# Shaping a nanobody against a Lichtheimia SNRNP25 domain

The site on this SNRNP25 ubiquitin-like domain-containing protein from Lichtheimia posed a mixed chemical problem. Aromatic and aliphatic side chains lay beside loops bearing arginine and lysine, so a binder had to cover nonpolar surface while accommodating charged groups and exposed backbone. Every structure and outcome here reflects a computed prediction of the interface, not a laboratory measurement.

Target sequence: MIEELETLIAIEQGRAYRIKVDRNKLEPMYIVVKQASSIRDIKRLIQIQFGRIHPQQRVSWKYIWRTFCLSFKGKRLLDDEAVVSQLGIAQDSVLTFTKLAFEKGNHRPAWRRRQHS

Starting nanobody: QVQLVESGGGLVQPGGSLRLSCAASRSLSSFLDVGWYRQAPGKERESVASHSFVESTDYADSVKGRFTISRDNAKNTVYLQMNSLKPEDTAVYYCTTVDSYTGRRSWGQGTQVTVSS

Co-folded model of the target and the binder:
Amino acid sequence: MIEELETLIAIEQGRAYRIKVDRNKLEPMYIVVKQASSIRDIKRLIQIQFGRIHPQQRVSWKYIWRTFCLSFKGKRLLDDEAVVSQLGIAQDSVLTFTKLAFEKGNHRPAWRRRQHS
Amino acid sequence: QVQLVESGGGLVQPGGSLRLSCAASRSLSSFLDVGWYRQAPGKERESVASHSFVESTDYADSVKGRFTISRDNAKNTVYLQMNSLKPEDTAVYYCTTVDSYTGRRSWGQGTQVTVSS
């Protein structure tokens, strides 16, 4: 378990954070991020962790990230290049999903998905 | 390709209840989102209730506390329990799903709900 021990050491040393990704009434996910990780990195880690937990379930992450964004303390995280430490995300922080809406409603997706080929 | 068949609509007095059913031709686990939309005459189709992989349930403000979405995975069926019905709930109610792999939304044919005083 060398990687698990290295992860625990990094967390103890403050070089990495274990954060909770809350899905309301669904089982939450936990991921480990670095201080310099971006929101883009977090989204990638969520996709990897989801695949580990649900290996039989194929998922359109394009649909998910078109329909939802991550939020931290009620603030939507819309800039994929924003950095974890600059946002104040740290150990035991909780991220949630917030449904994206057009500025006048939440019943339409931001983009239509094309189903060609 | 999914087929969605709604049932349970009808005429009801204000304050009454109805339970809508939507039988899907595939396992409910194959969808990122299952839910109900409605469309009243002369109005845009609007989301009523949804059950998604990132949120357990979501309801329109106008129906919150009165409507409940649920599902029976063994029967591939989604339900909408509608209590304390009001004349403004009169609409055609559509079952809808989002395929987990393609992200494509599919619609049922709709079932009429009429609340008449």

Residues are numbered sequentially along each chain, not by an antibody convention. All mutations were in the nanobody, each made on the best design so far and compared with it.

## The binding loops along the target's central stretch

D33M replaced a CDR1 aspartate that only grazed the target's Tyr63. The predicted affinity of this variant declined. It could not be placed reliably on the target, and so faint an original contact did not explain why.

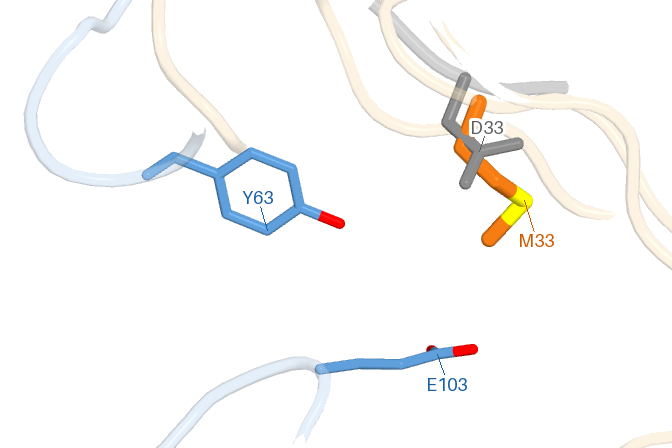
D33M near the target's Tyr63 and Glu103, with the old side chain gray, the new one orange and target residues blue. Throughout, dashed lines are the polar contacts of just the one model drawn; some don't hold up in repeat predictions, and the text doesn't count them.

F53V shrank a CDR2 phenylalanine that lay against the target's Phe50, Trp61 and Ile64 and made a backbone hydrogen bond to Arg23. Predicted binding held, and the mutation was not kept. Valine retained Phe50 and the bond. The nanobody's Leu32 left the target's Ile64, but its Arg105 gained a hydrogen bond to Tyr63, perhaps compensating.

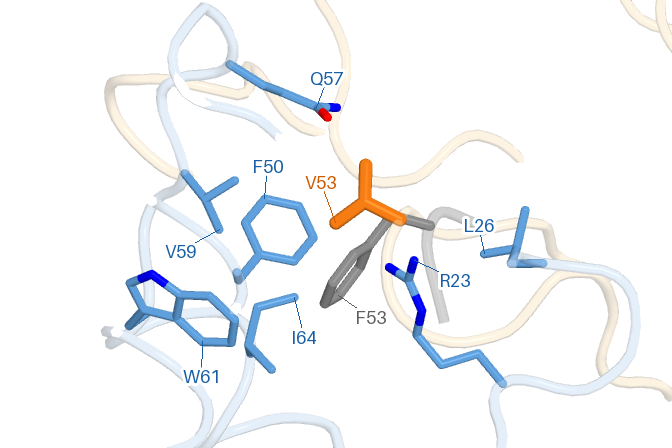
F53V among the target's Arg23, Phe50, Trp61 and Ile64.

G103R added a long, charged side chain to CDR3, where glycine had skimmed the target's Ser60 and Tyr63. The prediction flagged a possible affinity loss. No dependable binding mode emerged; arginine may have crowded the surface or been repelled by nearby positive charge.

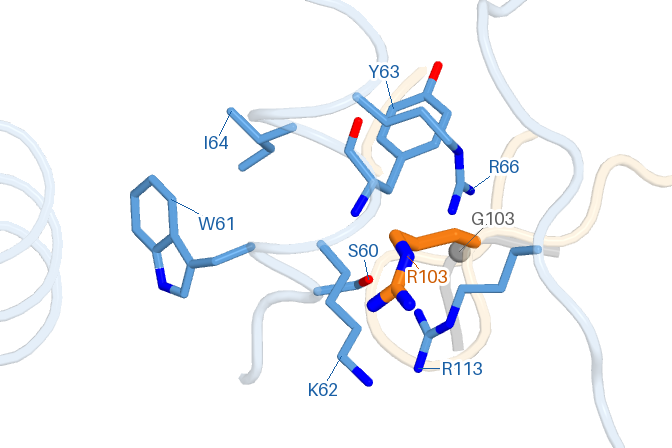
G103R, overlaid on the earlier design's pose, near the target's Ser60, Lys62, Tyr63 and Arg66.

S100V altered a CDR3 serine that hydrogen-bonded to the target's backbone at Arg58 and, through its own backbone, at Ser60. The computed affinity declined, and the variant's placement became uncertain. Valine has no hydroxyl to offer the target's backbone, and its branching may have hindered the close approach of the chains.

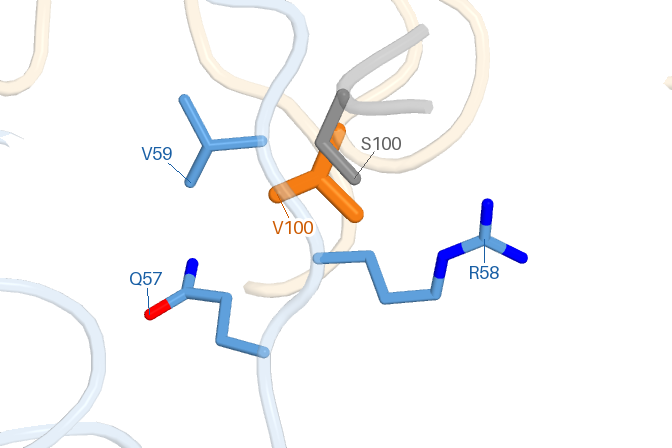
S100V beside the target's Gln57, Arg58 and Val59.

Y101H changed the next residue, a tyrosine that rested against the target's Arg58 and hydrogen-bonded to it. Modelled binding improved, making this the best design so far. Histidine stayed against Arg58 without the hydrogen bond. The smaller ring may have fitted better, although the contacts alone did not account for the gain.

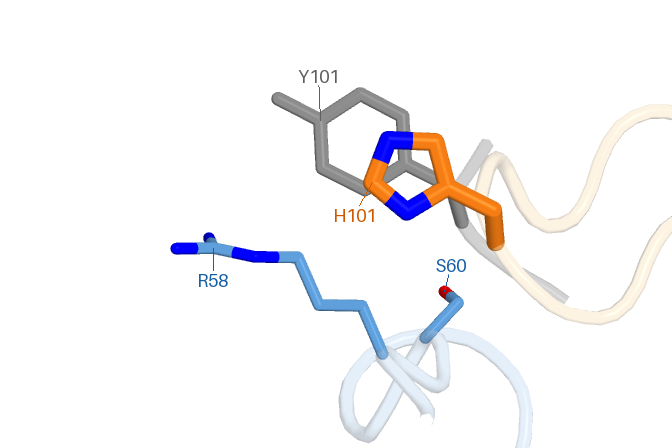
Y101H with the target's Arg58 and Ser60.

V98T placed a hydroxyl on a CDR3 valine that leaned on the target's Tyr63. The prediction flagged a possible large loss of affinity, with no trustworthy arrangement of the complex. Because threonine and valine are nearly the same shape, the likely cause was polarity introduced against an aromatic ring.

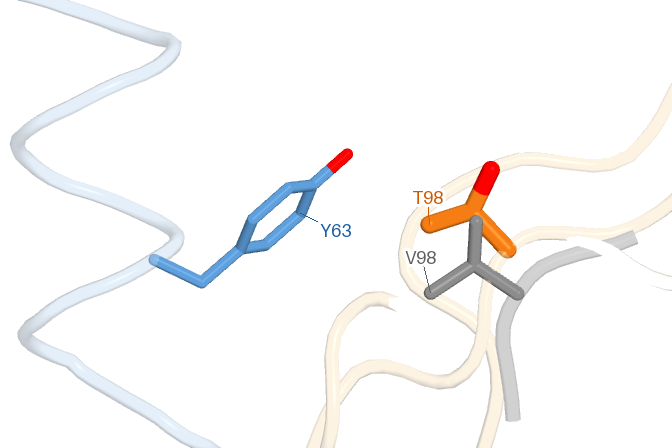
V98T next to the target's Tyr63.

## CDR2, CDR1 and the hydrophobic surface

E55V removed a CDR2 glutamate that touched the target's Lys25 and Leu26 and made a backbone hydrogen bond to Asn24. The predicted affinity improved greatly, and the mutation was carried forward. The nanobody shifted, bringing Val55 onto the target's Phe68 and Phe97, which the nanobody's Val54 had covered in the starting design. Its Asp33 lost a salt bridge to the target's Lys99 but settled against Tyr63. Burying valine where a carboxylate would be costly probably favored this new position.

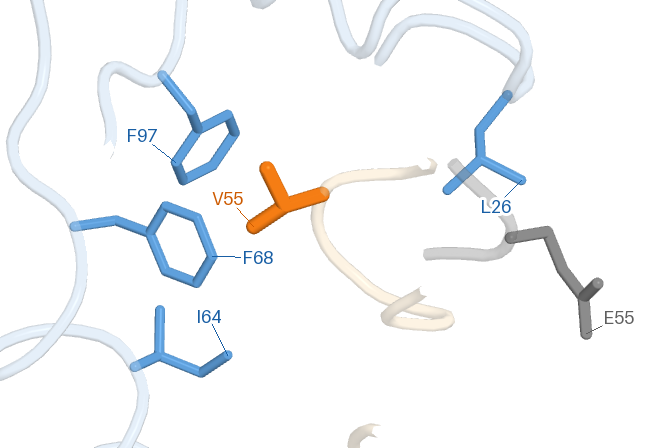
E55V, with the old binder overlaid on the new pose, near the target's Leu26, Ile64, Phe68 and Phe97.

L32F enlarged a CDR1 leucine nestled among the target's Val59, Ser60, Tyr63 and Ile64. Computed binding worsened sharply, and no convincing complex formed. A rigid, broader ring probably could not fit the space that leucine filled.

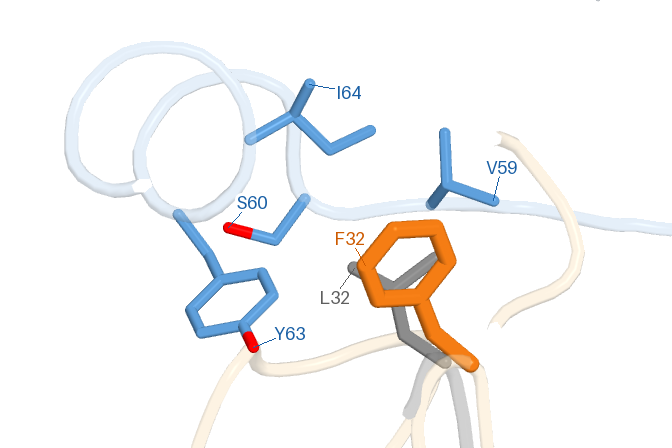
L32F among the target's Val59, Ser60, Tyr63 and Ile64.

F53V was then tested in the shifted complex, where the nanobody's Phe53 met the target's Phe50, Gln57 and Val59 and bonded through the backbone to Arg23. The prediction suggested little effect on affinity, so phenylalanine stayed. Valine kept Gln57 and the Arg23 bond, while the nanobody's Ser100 lost its bond to the target's Arg58 backbone. In both settings the ring appeared dispensable.

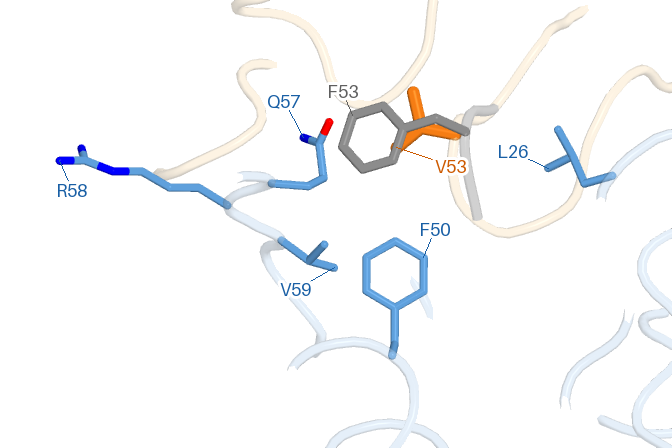
F53V near the target's Phe50, Gln57 and Val59.

S56G removed the side chain of a CDR2 serine that touched the target's Leu26. The modelled affinity improved greatly, giving a new best design so far. Glycine merely brushed the target's Arg23, Asn24 and Leu26, but its neighbors gained contacts: His51 reached the target's Leu26, Val55 reached Ile64, and Thr57 made a backbone hydrogen bond to Asn24. Glycine's small size and flexibility probably let the loop settle closer.

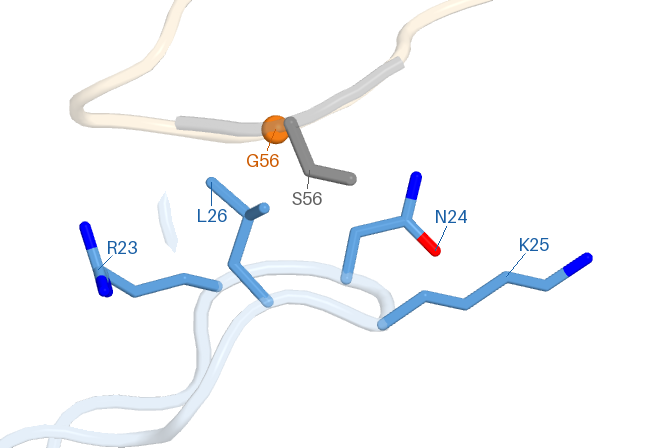
S56G beside the target's Arg23, Asn24, Lys25 and Leu26.

G56T put a branched side chain on that lightly touching glycine. Predicted binding worsened sharply. Threonine met the target's Asn24, but the nanobody's Leu32, His51 and Phe53 lost the target's Ser60, Leu26 and Gln57, respectively. As with serine, a side chain here seemed to keep the surrounding residues from seating fully.

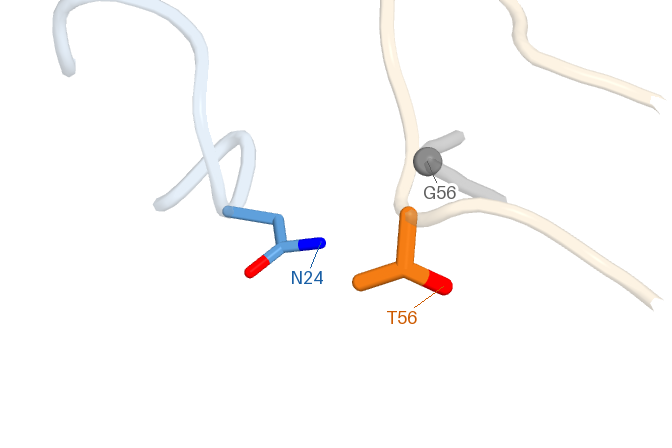
G56T, with the old binder overlaid on the new pose, beside the target's Asn24.

## Around the target's Tyr63

D33W replaced the CDR1 aspartate, which by now both touched the target's Tyr63 and hydrogen-bonded to it. The prediction pointed to a possible large affinity loss. Tryptophan kept the contact without the bond, and the nanobody's Asp58 parted from the target's Lys99. Taken with the methionine variant, this suggested that the position suited a small polar residue better than a large hydrophobic one.

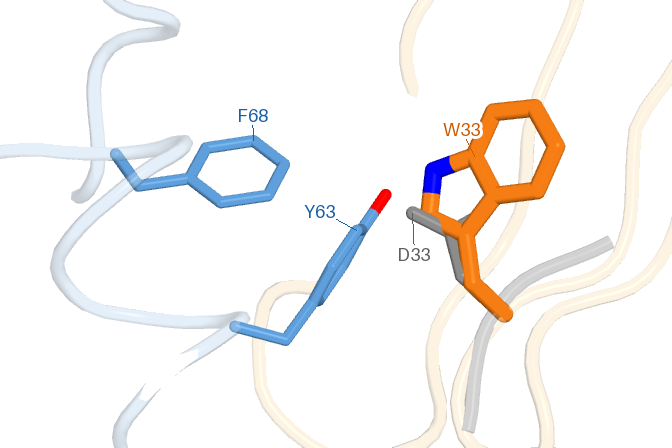
D33W with the target's Tyr63 and Phe68.

R105Y exchanged a CDR3 arginine that also hydrogen-bonded to the target's Tyr63. The computed affinity held steady, and arginine was retained. The new tyrosine lay against Tyr63, while the nanobody's Ser47 gained contact with the target's Lys99 and its His51 lost Leu26. These exchanges apparently balanced.

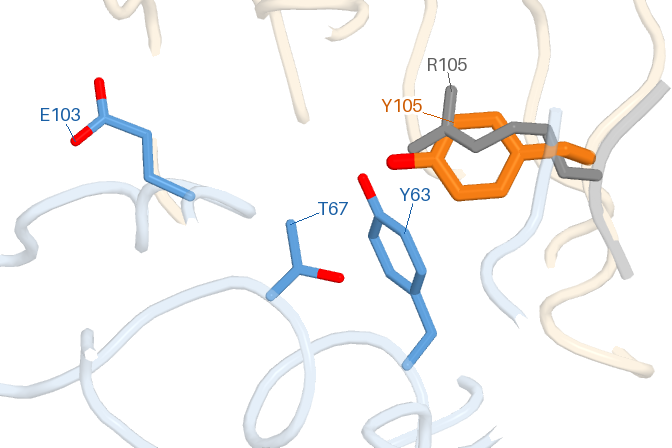
R105Y near the target's Tyr63, Thr67 and Glu103.

## CDR2 from the rim to the core

T57I changed the CDR2 threonine that made a backbone hydrogen bond to the target's Asn24. Modelled binding worsened. Isoleucine added backbone pairing with Asn24 and contact with Lys25, and the nanobody's Ser29 bonded to the target's Gln57, but its His51 lost Leu26. The added contacts left the decline unexplained, though a hydrophobic group may have been ill suited to this polar rim.

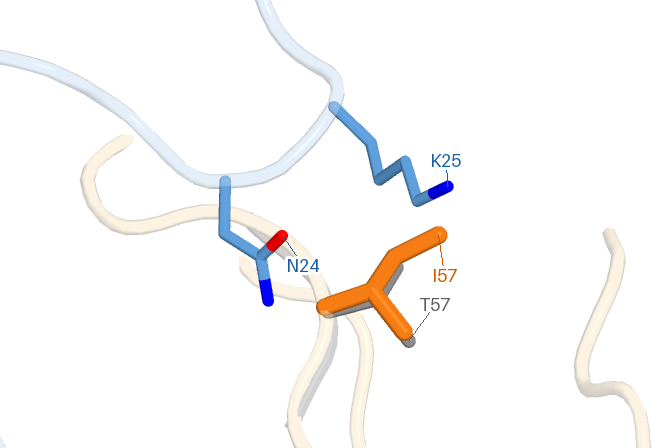
T57I beside the target's Asn24 and Lys25.

V54I lengthened a CDR2 valine that now sat among the target's Phe50, Val59, Trp61 and Ile64, with a backbone hydrogen bond to Arg23. The prediction flagged a possible large drop in affinity. Isoleucine kept all these partners, but the adjacent Val55 lost the target's Ile64. The pocket was probably already full, so that even one extra carbon disturbed the loop.

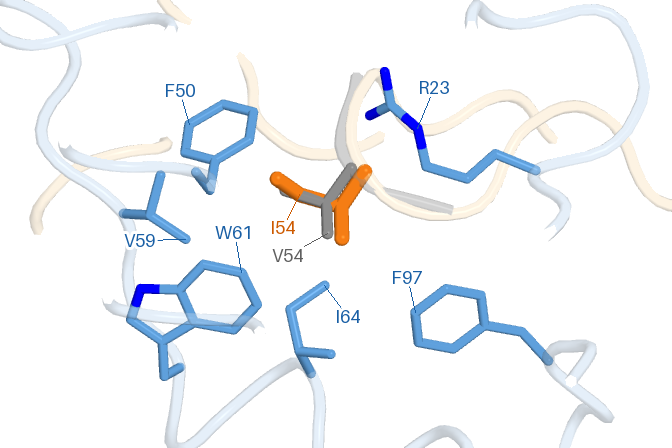
V54I among the target's Arg23, Phe50, Val59, Trp61 and Ile64.

V54E put a carboxylate in place of the same enclosed valine. The predicted affinity declined steeply, and the nanobody could no longer be positioned with confidence. Glutamate is both longer and charged, and stripping away its water in a nonpolar pocket was probably too costly.

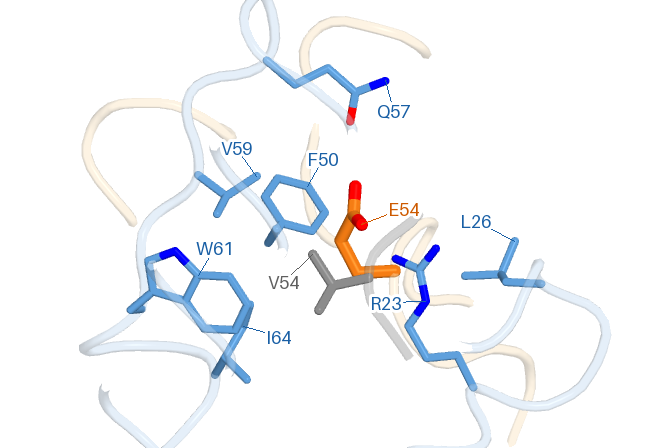
V54E among the target's Phe50, Val59, Trp61 and Ile64.

## The assembled interface

The best design overall carried Y101H + E55V + S56G. It was predicted to bind far better than the starting nanobody, with a confidently modelled interface.

Final nanobody: QVQLVESGGGLVQPGGSLRLSCAASRSLSSFLDVGWYRQAPGKERESVASHSFVVGTDYADSVKGRFTISRDNAKNTVYLQMNSLKPEDTAVYYCTTVDSHTGRRSWGQGTQVTVSS

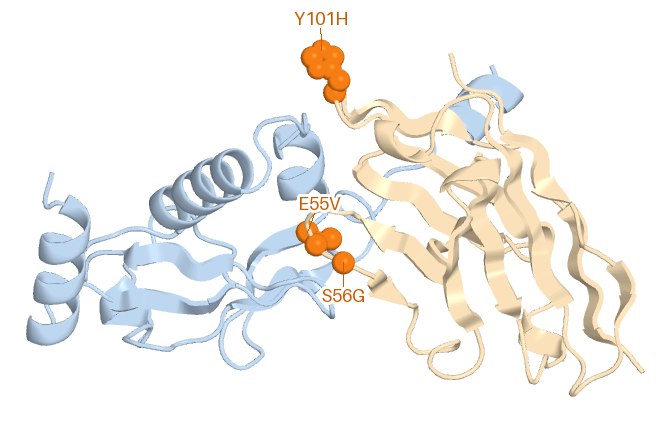
The final complex, with the target pale blue, the nanobody pale orange and side chains that differ from the start as orange spheres.

The predictions favored compact hydrophobic side chains at the nanobody's core positions: Val54 in the target's Phe50 and Trp61 pocket, Val55 over Phe68 and Phe97, and Leu32 and Val98 against Tyr63. Glycine at 56 appeared to let CDR2 close in. Around this core, they favored polar nanobody residues: Asp33 toward the target's Tyr63, Thr57 beside Asn24, Ser100 along the Ser60 backbone, and His101 against Arg58, where a hydrogen bond reappeared in the final model. The framework also contacted the target's Lys99, Trp111 and Arg112, but was never varied.

Nanobody positions 53 and 105 tolerated the replacements tried. The predictions argued against extra bulk at 32, 33, 54 and 56, polarity at 54 and 98, glutamate at 55, arginine at 103, and branched hydrophobic residues at 57 and 100. Overall, they favored a close fit of small side chains over added size.